# Recognition of a flavodoxin-like domain by a helical minibinder

A phenylalanine stands at the start of a helix in the target, a flavodoxin-like domain-containing protein from Eubacteriales. Beyond its ring, the helix presents aliphatic side chains and a run of glycines, flanked by loops. An 89-residue minibinder is modelled against this surface. All structures and binding outcomes here are computational predictions, and none comes from an assay.

Target sequence: MKRLVVYYSLSGNTKNAAEKIAGMLDADIMKLETVKPMPKSFAAQIIVGGGQVALKHVPEIKPLEKDPAQYDEIILGTPIWNSKGVPAVNAFLKDKDAAAKVTSVFILSGGGEIGKCVDALAAQLPNLKNKVSLLDKKHEASKENDTKISQFADAVKAGAE

Starting binder: SIAESLKLTDAEKERDVEMARRFFEREGVPPADIPYLLATIRMQNRMIAAGAGYDAVADHLQRLIDANRGDPQLAAILSEARTLVGEMR

A model of the two together, with the target as the first chain:
């Protein structure tokens, strides 16, 4: 089984989880990056991000460093920005062949429900099998993330085929 | 985060405002609304520098949403921004 972890991360929380999951799965790892970066200030991030969501913006992403066609399975990591997913992740999933290889997702949130985000992703992911909600490390409950990651990795391995 | 925002220089914050202007222009946001969105960024940067937390930022956005119910696109942008305050804490 040749696996690729693909993730988008603004603040580093999704990156940290992606690295742990890739290590447990012996998977390659790839970061999604947009050609135009997000602003740095919190105020600019939420106003620009709000515009991206409200206007259904599809950003240009940088060339992929790993070719999804070379992998049997993709594990997708994303923060939750709203119920519609992060624009950079939605741009990646426009490649229907790559989207069909995504069997598992891990979502970093500030503590909210992930159900609407999962529903939006599932509409794009015909072969989705596993999902996990992880918490931003500022949350006290985020110390449970490592257990959730281990259980998620085991589920990914058990679902191989 | 607000903590990372507090580390930025005034020049870096103004580069962010220019990035926001270019984004909204490319997306075809009406020219009358763009200065409002940029002023919102600048006001919140000032609020944060003065010690405002996430709840104060969200409350400011809610007041702006309420004030702009007659402009659905502007209100939608502000509403999604308010949601992101909670998601990006």
């Amino acid at each position: 089984m040749k696996r690729l972890v693909v993730y988008y991360s603004l603040s580093g929380n999704t990156k940290n989880a992606a690295e742990k999951i890739a290590g447990m799965l012996d998977a390659d790892i790839m970061k999604l990056e947009t050609v135009k970066p997000m602003p740095k200030s919190f105020a600019a991030q939420i106003i620009v991000g709000g515009g991206q969501v409200a206007l259904k913006h599809v950003p240009e992403i940088k060339p992929l460093e790993k070719d999804p066609a070379q992998y049997d399975e993709i594990i997708l990591g994303t923060p939750i920005w709203n119920s519609k997913g992060v624009p950079a992740v939605n741009a990646f999933l426009k490649d229907k062949d790559a989207a069909a290889k995504v069997t598992s997702v891990f979502i970093l949130s500030g503590g909210g429900e992930i159900g609407k985000c999962v529903d939006a992703l599932a509409a794009q992911l015909p072969n989705l099998k596993n999902k996990v909600s992880l918490l931003d490390k500022k949350h006290e409950a985020s110390k449970e993330n490592d257990t959730k990651i281990s259980q998620f990795a085991d589920a990914v391995k058990a679902g191989a085929e | 985060s607000i903590a990372e925002s507090l580390k930025l220089t005034d020049a870096e914050k103004e580069r962010d405002v220019e990035m926001a202007r270019r984004f909204f222009e490319r997306e075809g946001v009406p020219p009358a609304d763009i200065p409002y969105l940029l002023a919102t960024i600048r006001m919140q940067n000032r609020m944060i520098a003065a010690g405002a937390g996430y709840d104060a930022v969200a409350d400011h956005l809610q007041r702006l949403i309420d004030a702009n119910r007659g402009d659905p696109q502007l209100a939608a942008i502000l509403s999604e921004a308010r949601t992101l305050v909670g998601e990006m804490r």

Each round makes substitutions in the template, the best binder so far, and is judged against it.

## Round 1. p.Ala20Asn and p.Arg26His

The predicted affinity conferred by p.Ala20Asn and p.Arg26His falls far below that of the template. In binder helix 2, Ala20 grazes target Val48, while Arg26 lies against the similarly charged target Lys36. Histidine might ease that repulsion, whereas asparagine brings a larger, polar group toward a hydrocarbon surface. The variant cannot be placed reliably on the target, so neither effect can be examined, and the template stays.

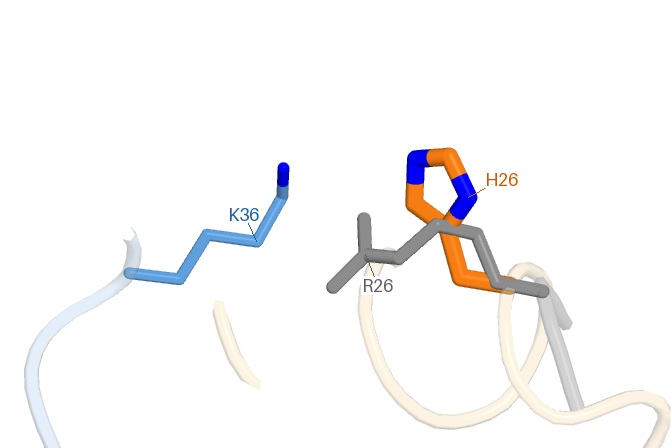
The p.Arg26His substitution is overlaid on the template's pose near target Lys36, with the old side chain gray, the new one orange and target residues blue. Each close-up shows one of several predicted models, with close polar atoms joined by dashes; the description keeps to bonds found in a majority of the models.

## Round 2. p.Val85Ser and p.Glu87Asp

The computed effect of p.Val85Ser and p.Glu87Asp on binding is an improvement. Both lie in binder helix 5. Serine keeps valine's contacts with target Phe42 and Ile46. Aspartate still touches target Ile80, adding a hydrogen bond to the backbone of target Asn82 and a main-chain hydrogen bond with target Gly110. The shorter acid may suit the loop better, although the contributions cannot be separated. Both substitutions enter the template.

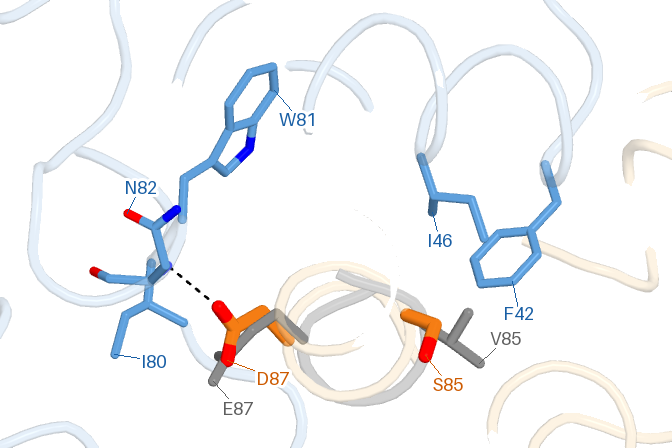
The p.Val85Ser and p.Glu87Asp substitutions appear with target Phe42, Ile46, Ile80, Trp81 and Asn82.

## Round 3. p.Asp16Glu

In the prediction, p.Asp16Glu leaves the stability of the complex about unchanged. From helix 2, either acid hydrogen-bonds to the backbone of target Lys40 and Ser41 and to that serine's side chain, which probably explains the tolerance. Packing against Lys40 lapses, and binder Met19 and Gln73 lose contacts, while binder Ile48 reaches target Phe42. The template keeps aspartate.

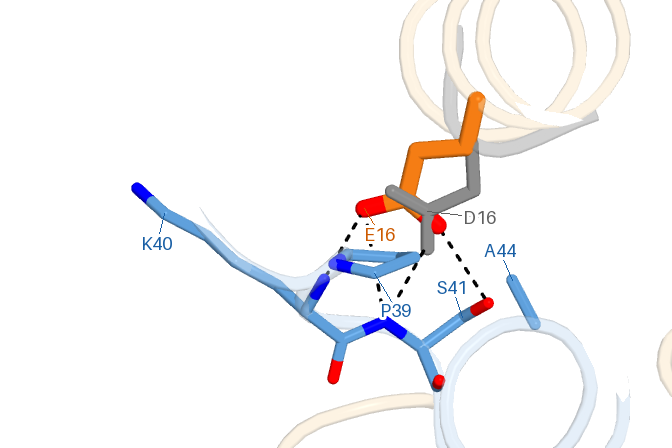
The p.Asp16Glu substitution is shown beside target Pro39, Lys40, Ser41 and Ala44.

## Round 4. p.Tyr54Arg and p.Glu80Ala

Once p.Tyr54Arg and p.Glu80Ala are in the sequence, affinity is expected to be about the same. Arginine in helix 4 meets target Phe42, as tyrosine does. Alanine in helix 5 stays against target Gly50 and Val53, but gives up glutamate's contact with target Ala54, hydrogen bond to target Asn82 and salt bridge with target Lys84. Those interactions may be worth little, or gains elsewhere, such as binder Arg89 reaching target Ser11 and Gly110, may offset them. The pair is not adopted.

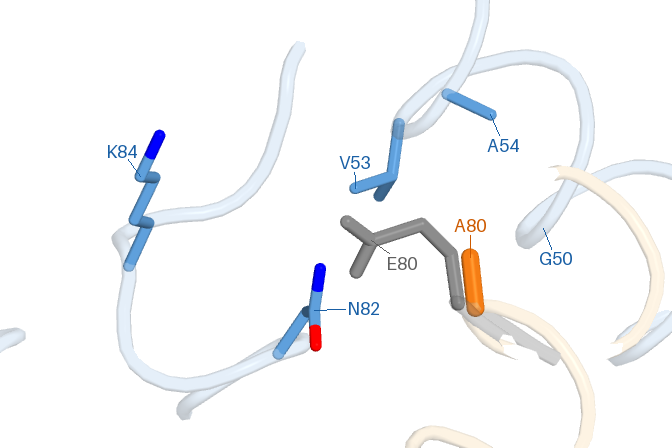
The p.Glu80Ala substitution is drawn with target Gly50, Val53, Ala54, Asn82 and Lys84.

## Round 5. p.Glu80Ala and p.Ala81Ile

With p.Glu80Ala and p.Ala81Ile, the modelled binder appears to hold the target more tightly. Binder Ala80 again forfeits the salt bridge, but touches target Gly50 and Ala54 and forms a backbone hydrogen bond to target Asn82. Next door, isoleucine retains contact with target Ile46 and Ile47 and extends to Gly50. Glycine leaves a hollow on a helix, which a larger aliphatic group plausibly fills. Neither substitution is tested alone, and both are carried forward.

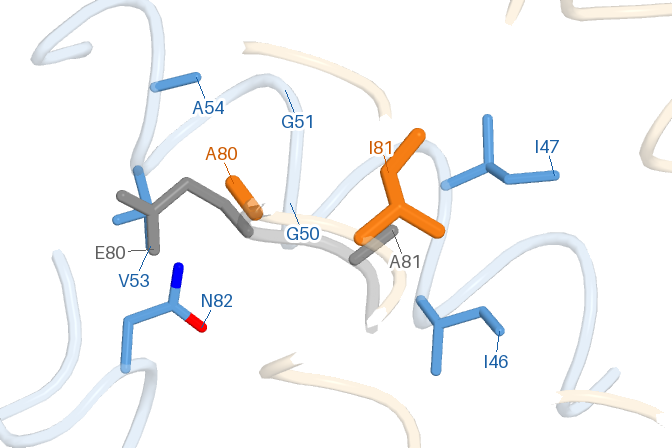
The p.Glu80Ala and p.Ala81Ile substitutions appear with target Ile46, Ile47, Gly50, Ala54 and Asn82.

## Round 6. p.Ser85Val and p.Asp87Gln

The computed affinity conferred by p.Ser85Val and p.Asp87Gln trails that of the template. The restored valine touches target Phe42 instead of Ile46. Glutamine rests against target Ile80 and Trp81 but lacks aspartate's hydrogen bond to the target Asn82 backbone, and binder Ala80 and Thr83 also lose hold of Asn82. Loosening at this loop is a plausible cause, though valine may contribute. The template is retained.

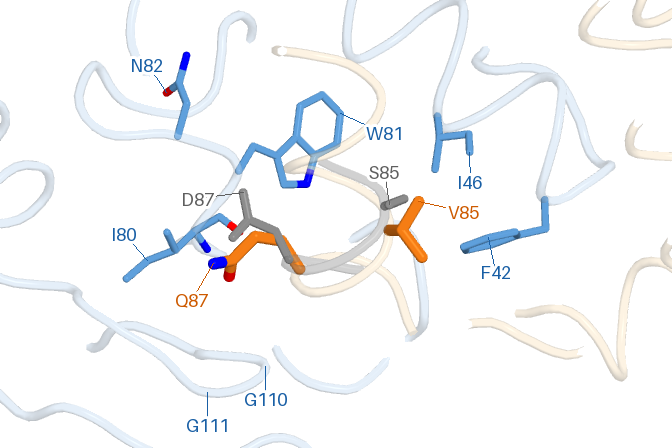
The p.Ser85Val and p.Asp87Gln substitutions are shown with target Phe42, Ile46, Ile80, Trp81 and Asn82.

## Round 7. p.Leu8Val and p.Phe23Val

The predicted effect of p.Leu8Val and p.Phe23Val on binding is a large reduction. Binder Phe23, in helix 2, spreads across target Val48, Gly51, Gln52, Leu55 and His57, whereas valine only brushes Val48 and Gln52. In the binder loop, shortening Leu8 preserves contact with target Lys40 but loses target Ser41. Lost reach at either position could explain the drop, and both substitutions are discarded.

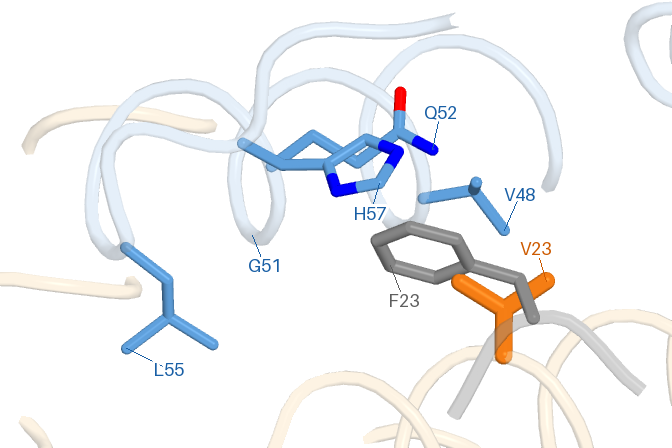
The p.Phe23Val substitution is drawn with target Val48, Gly51, Gln52, Leu55 and His57.

## Round 8. p.Gln44Arg and p.Arg89Gln

Together, p.Gln44Arg and p.Arg89Gln are predicted to destabilize the complex greatly. Binder Gln44, in helix 3, skims target Ala43, Ile46 and Ile47, and the binder's terminal Arg89 only just reaches target Asp136. A bulky charge beside the nonpolar patch could be costly, but the variant has no dependable bound arrangement to support that explanation. The template stands.

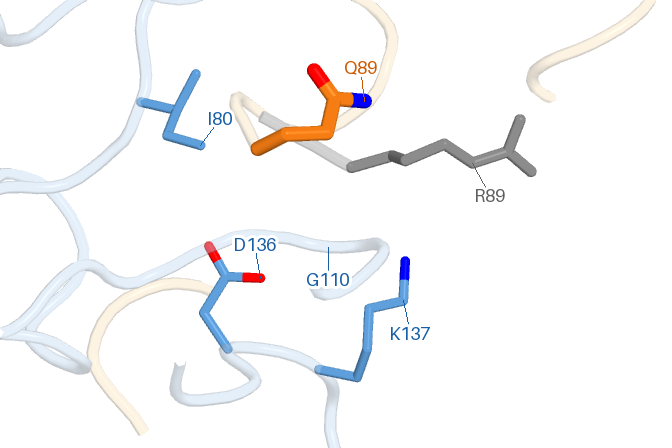
The p.Arg89Gln substitution is overlaid on the template's pose near target Ile80, Gly110, Asp136 and Lys137.

## Round 9. p.Met19Ala and p.Leu84Ile

Once p.Met19Ala and p.Leu84Ile are present, affinity is expected to be lower. Alanine in helix 2 abandons methionine's contacts with target Pro37 and Pro39. Isoleucine in helix 5 keeps leucine's target partners Ile46, Gly49 and Trp81 and adds packing against Val53 and Asn82, yet backbone hydrogen bonds from binder positions 80 and 84 to Asn82 disappear. Uncovered prolines or a disturbed loop contact could be responsible. Neither substitution is kept.

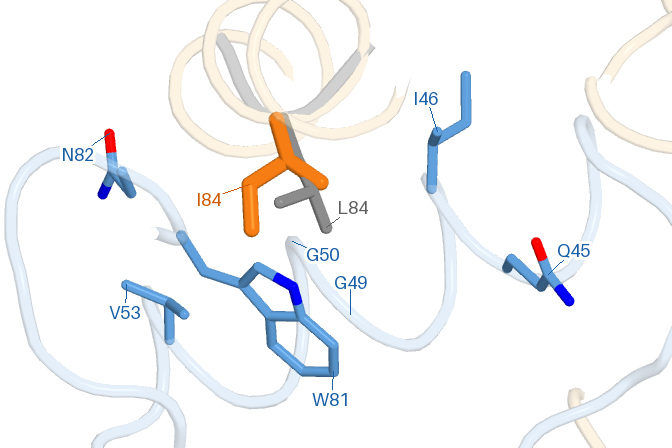
The p.Leu84Ile substitution appears among target Ile46, Gly49, Val53, Trp81 and Asn82.

## Round 10. p.Phe23Trp

With p.Phe23Trp, the modelled binder appears to bind far less tightly. Tryptophan retains target Val48, Gln52 and His57 but loses Gly51 and Leu55, and binder Glu27 also parts from target Leu55. The larger indole probably cannot settle over the glycine as a phenyl ring does. Phenylalanine stays.

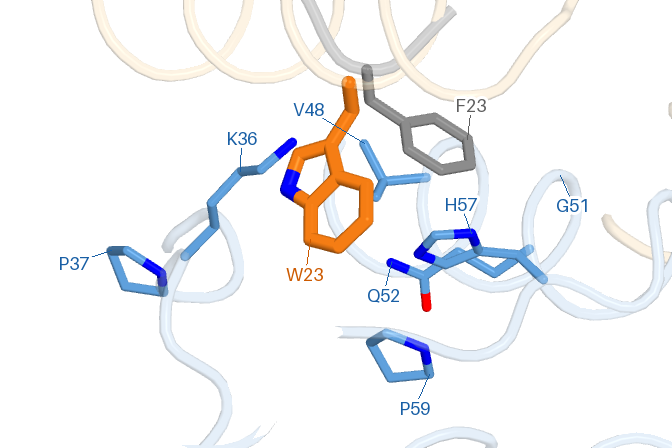
The p.Phe23Trp substitution is shown with target Val48, Gly51, Gln52 and His57.

## Round 11. p.Tyr54Glu

The predicted affinity conferred by p.Tyr54Glu falls short of the template's. Glutamate still touches target Phe42 and even gains a salt bridge with target Lys138, so contacts alone do not explain the result. A carboxylate may be a poorer neighbour for the aromatic ring than tyrosine, or than the arginine tolerated within the pair of round 4. Tyrosine is retained.

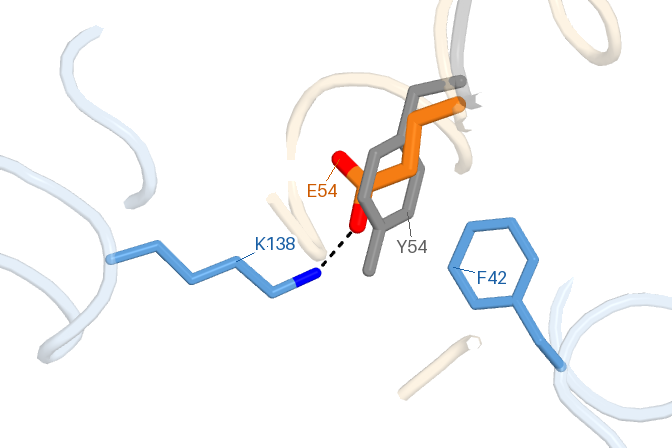
The p.Tyr54Glu substitution is drawn beside target Phe42 and Lys138.

## Round 12. p.Met88Leu

The computed effect of p.Met88Leu on binding is an improvement. At the end of helix 5, methionine touches target Phe42, Gln45 and Trp81, while leucine lies against target Leu10 and Trp81. The branched, less flexible side chain may fit this nonpolar spot with a smaller loss of conformational freedom. Leucine joins the template.

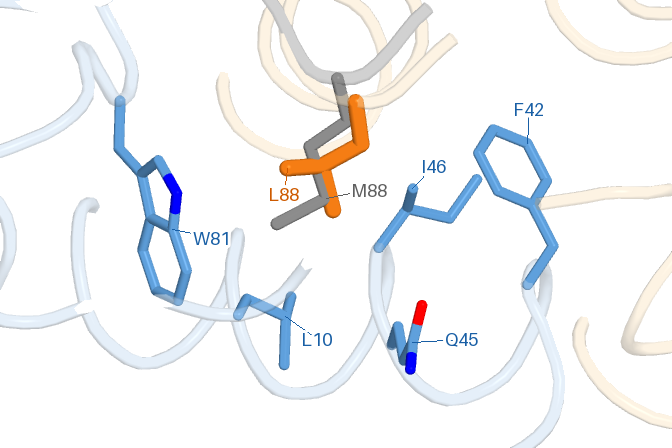
The p.Met88Leu substitution appears with target Leu10, Phe42, Gln45, Ile46 and Trp81.

## Round 13. p.Ser1Trp and p.Phe23Trp

Combining p.Ser1Trp and p.Phe23Trp severely destabilizes the predicted complex. The binder's first residue, serine, makes only glancing contact with target Phe42 and Gln45, and the variant finds no trustworthy placement. Round 10 suggests that tryptophan at binder position 23 could suffice for the loss, leaving the effect at position 1 unknown. Both are dropped.

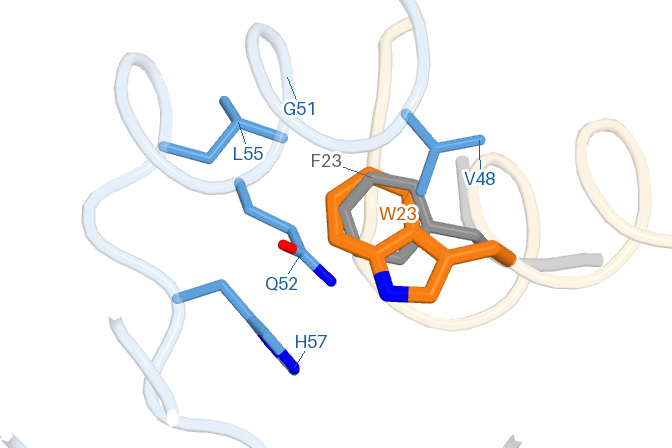
The p.Phe23Trp substitution is drawn near target Val48, Gly51, Gln52, Leu55 and His57.

## Round 14. p.Leu88Met and p.Arg89Asn

Once p.Leu88Met and p.Arg89Asn are introduced, the expected affinity is lower. Methionine keeps target Leu10 and Trp81 and adds Phe42, Gln45 and Ile46. Asparagine removes a positive charge near target Lys138 and gains a hydrogen bond to it. These apparent gains do not account for the outcome, which does agree with the preference for leucine in round 12. The template is unchanged.

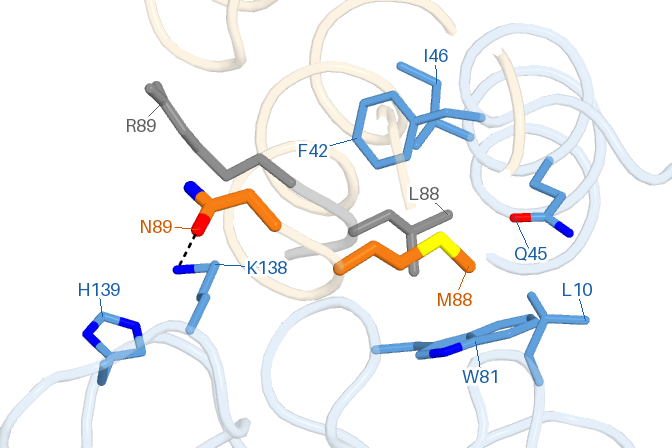
The p.Leu88Met and p.Arg89Asn substitutions are shown with target Leu10, Phe42, Gln45, Ile46, Trp81 and Lys138.

## Round 15. p.Asp87Tyr

With p.Asp87Tyr, the binder is predicted to bind much less tightly. Tyrosine lies along target Ile80, Trp81 and Asn82 but loses the hydrogen bond to the Asn82 backbone. Binder Ala80 and Thr83 also release Asn82, as in round 6. Added surface seemingly cannot replace this polar arrangement, and aspartate stays.

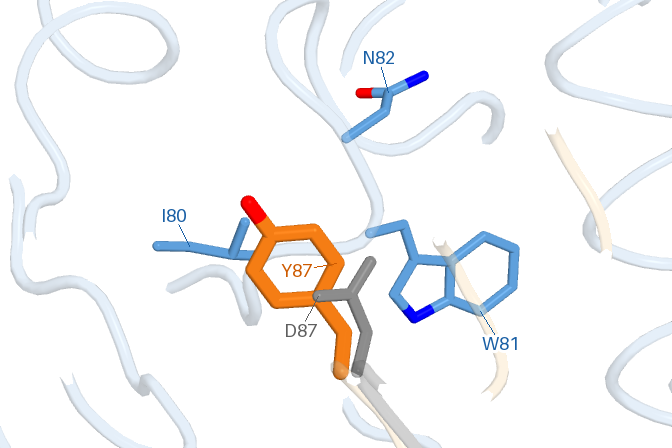
The p.Asp87Tyr substitution appears beside target Ile80, Trp81 and Asn82.

## The resulting binder

The best design is the template from round 12, carrying p.Glu80Ala, p.Ala81Ile, p.Val85Ser, p.Glu87Asp and p.Met88Leu. Its predicted binding is far better than that of the starting binder, and its interface is modelled with confidence.

Final binder: SIAESLKLTDAEKERDVEMARRFFEREGVPPADIPYLLATIRMQNRMIAAGAGYDAVADHLQRLIDANRGDPQLAAILSAIRTLSGDLR

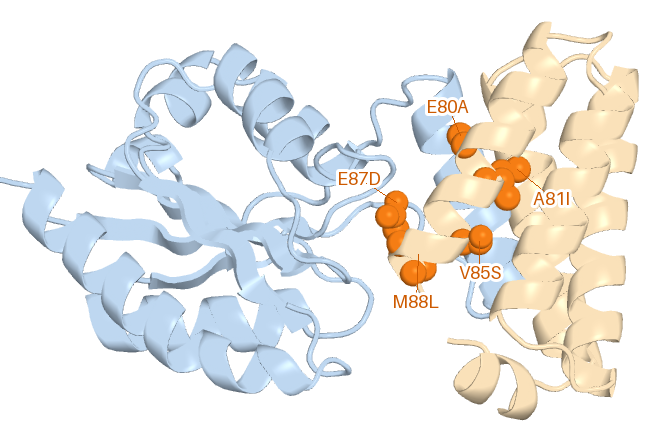
The whole final complex shows the target in pale blue and the binder in pale orange, with side chains that differ from the start as orange spheres.

## What this target wants

Along the target helix, the predictions favor nonpolar side chains of matched size. The clearest is binder Phe23 over target Gly51, where tryptophan fares badly alone and valine does so within a pair. Binder Ala80 and Ile81 are favored together over target Gly50, and binder Tyr54 is preferred to glutamate beside target Phe42.

At the target loops, they favor binder Leu88 against target Leu10 and Trp81, and a short acid, binder Asp87, bonded to the target Asn82 backbone and adopted together with binder Ser85. Either acid serves at binder position 16. Binder Leu8, Met19 and Leu84 seem worth keeping, though the evidence comes only from paired substitutions.

The predictions discourage bulk at binder position 87 and, less certainly, added polarity or charge at binder positions 20 and 44, beside the target's nonpolar helix. Extra contacts or a new salt bridge do not in themselves mean better predicted binding.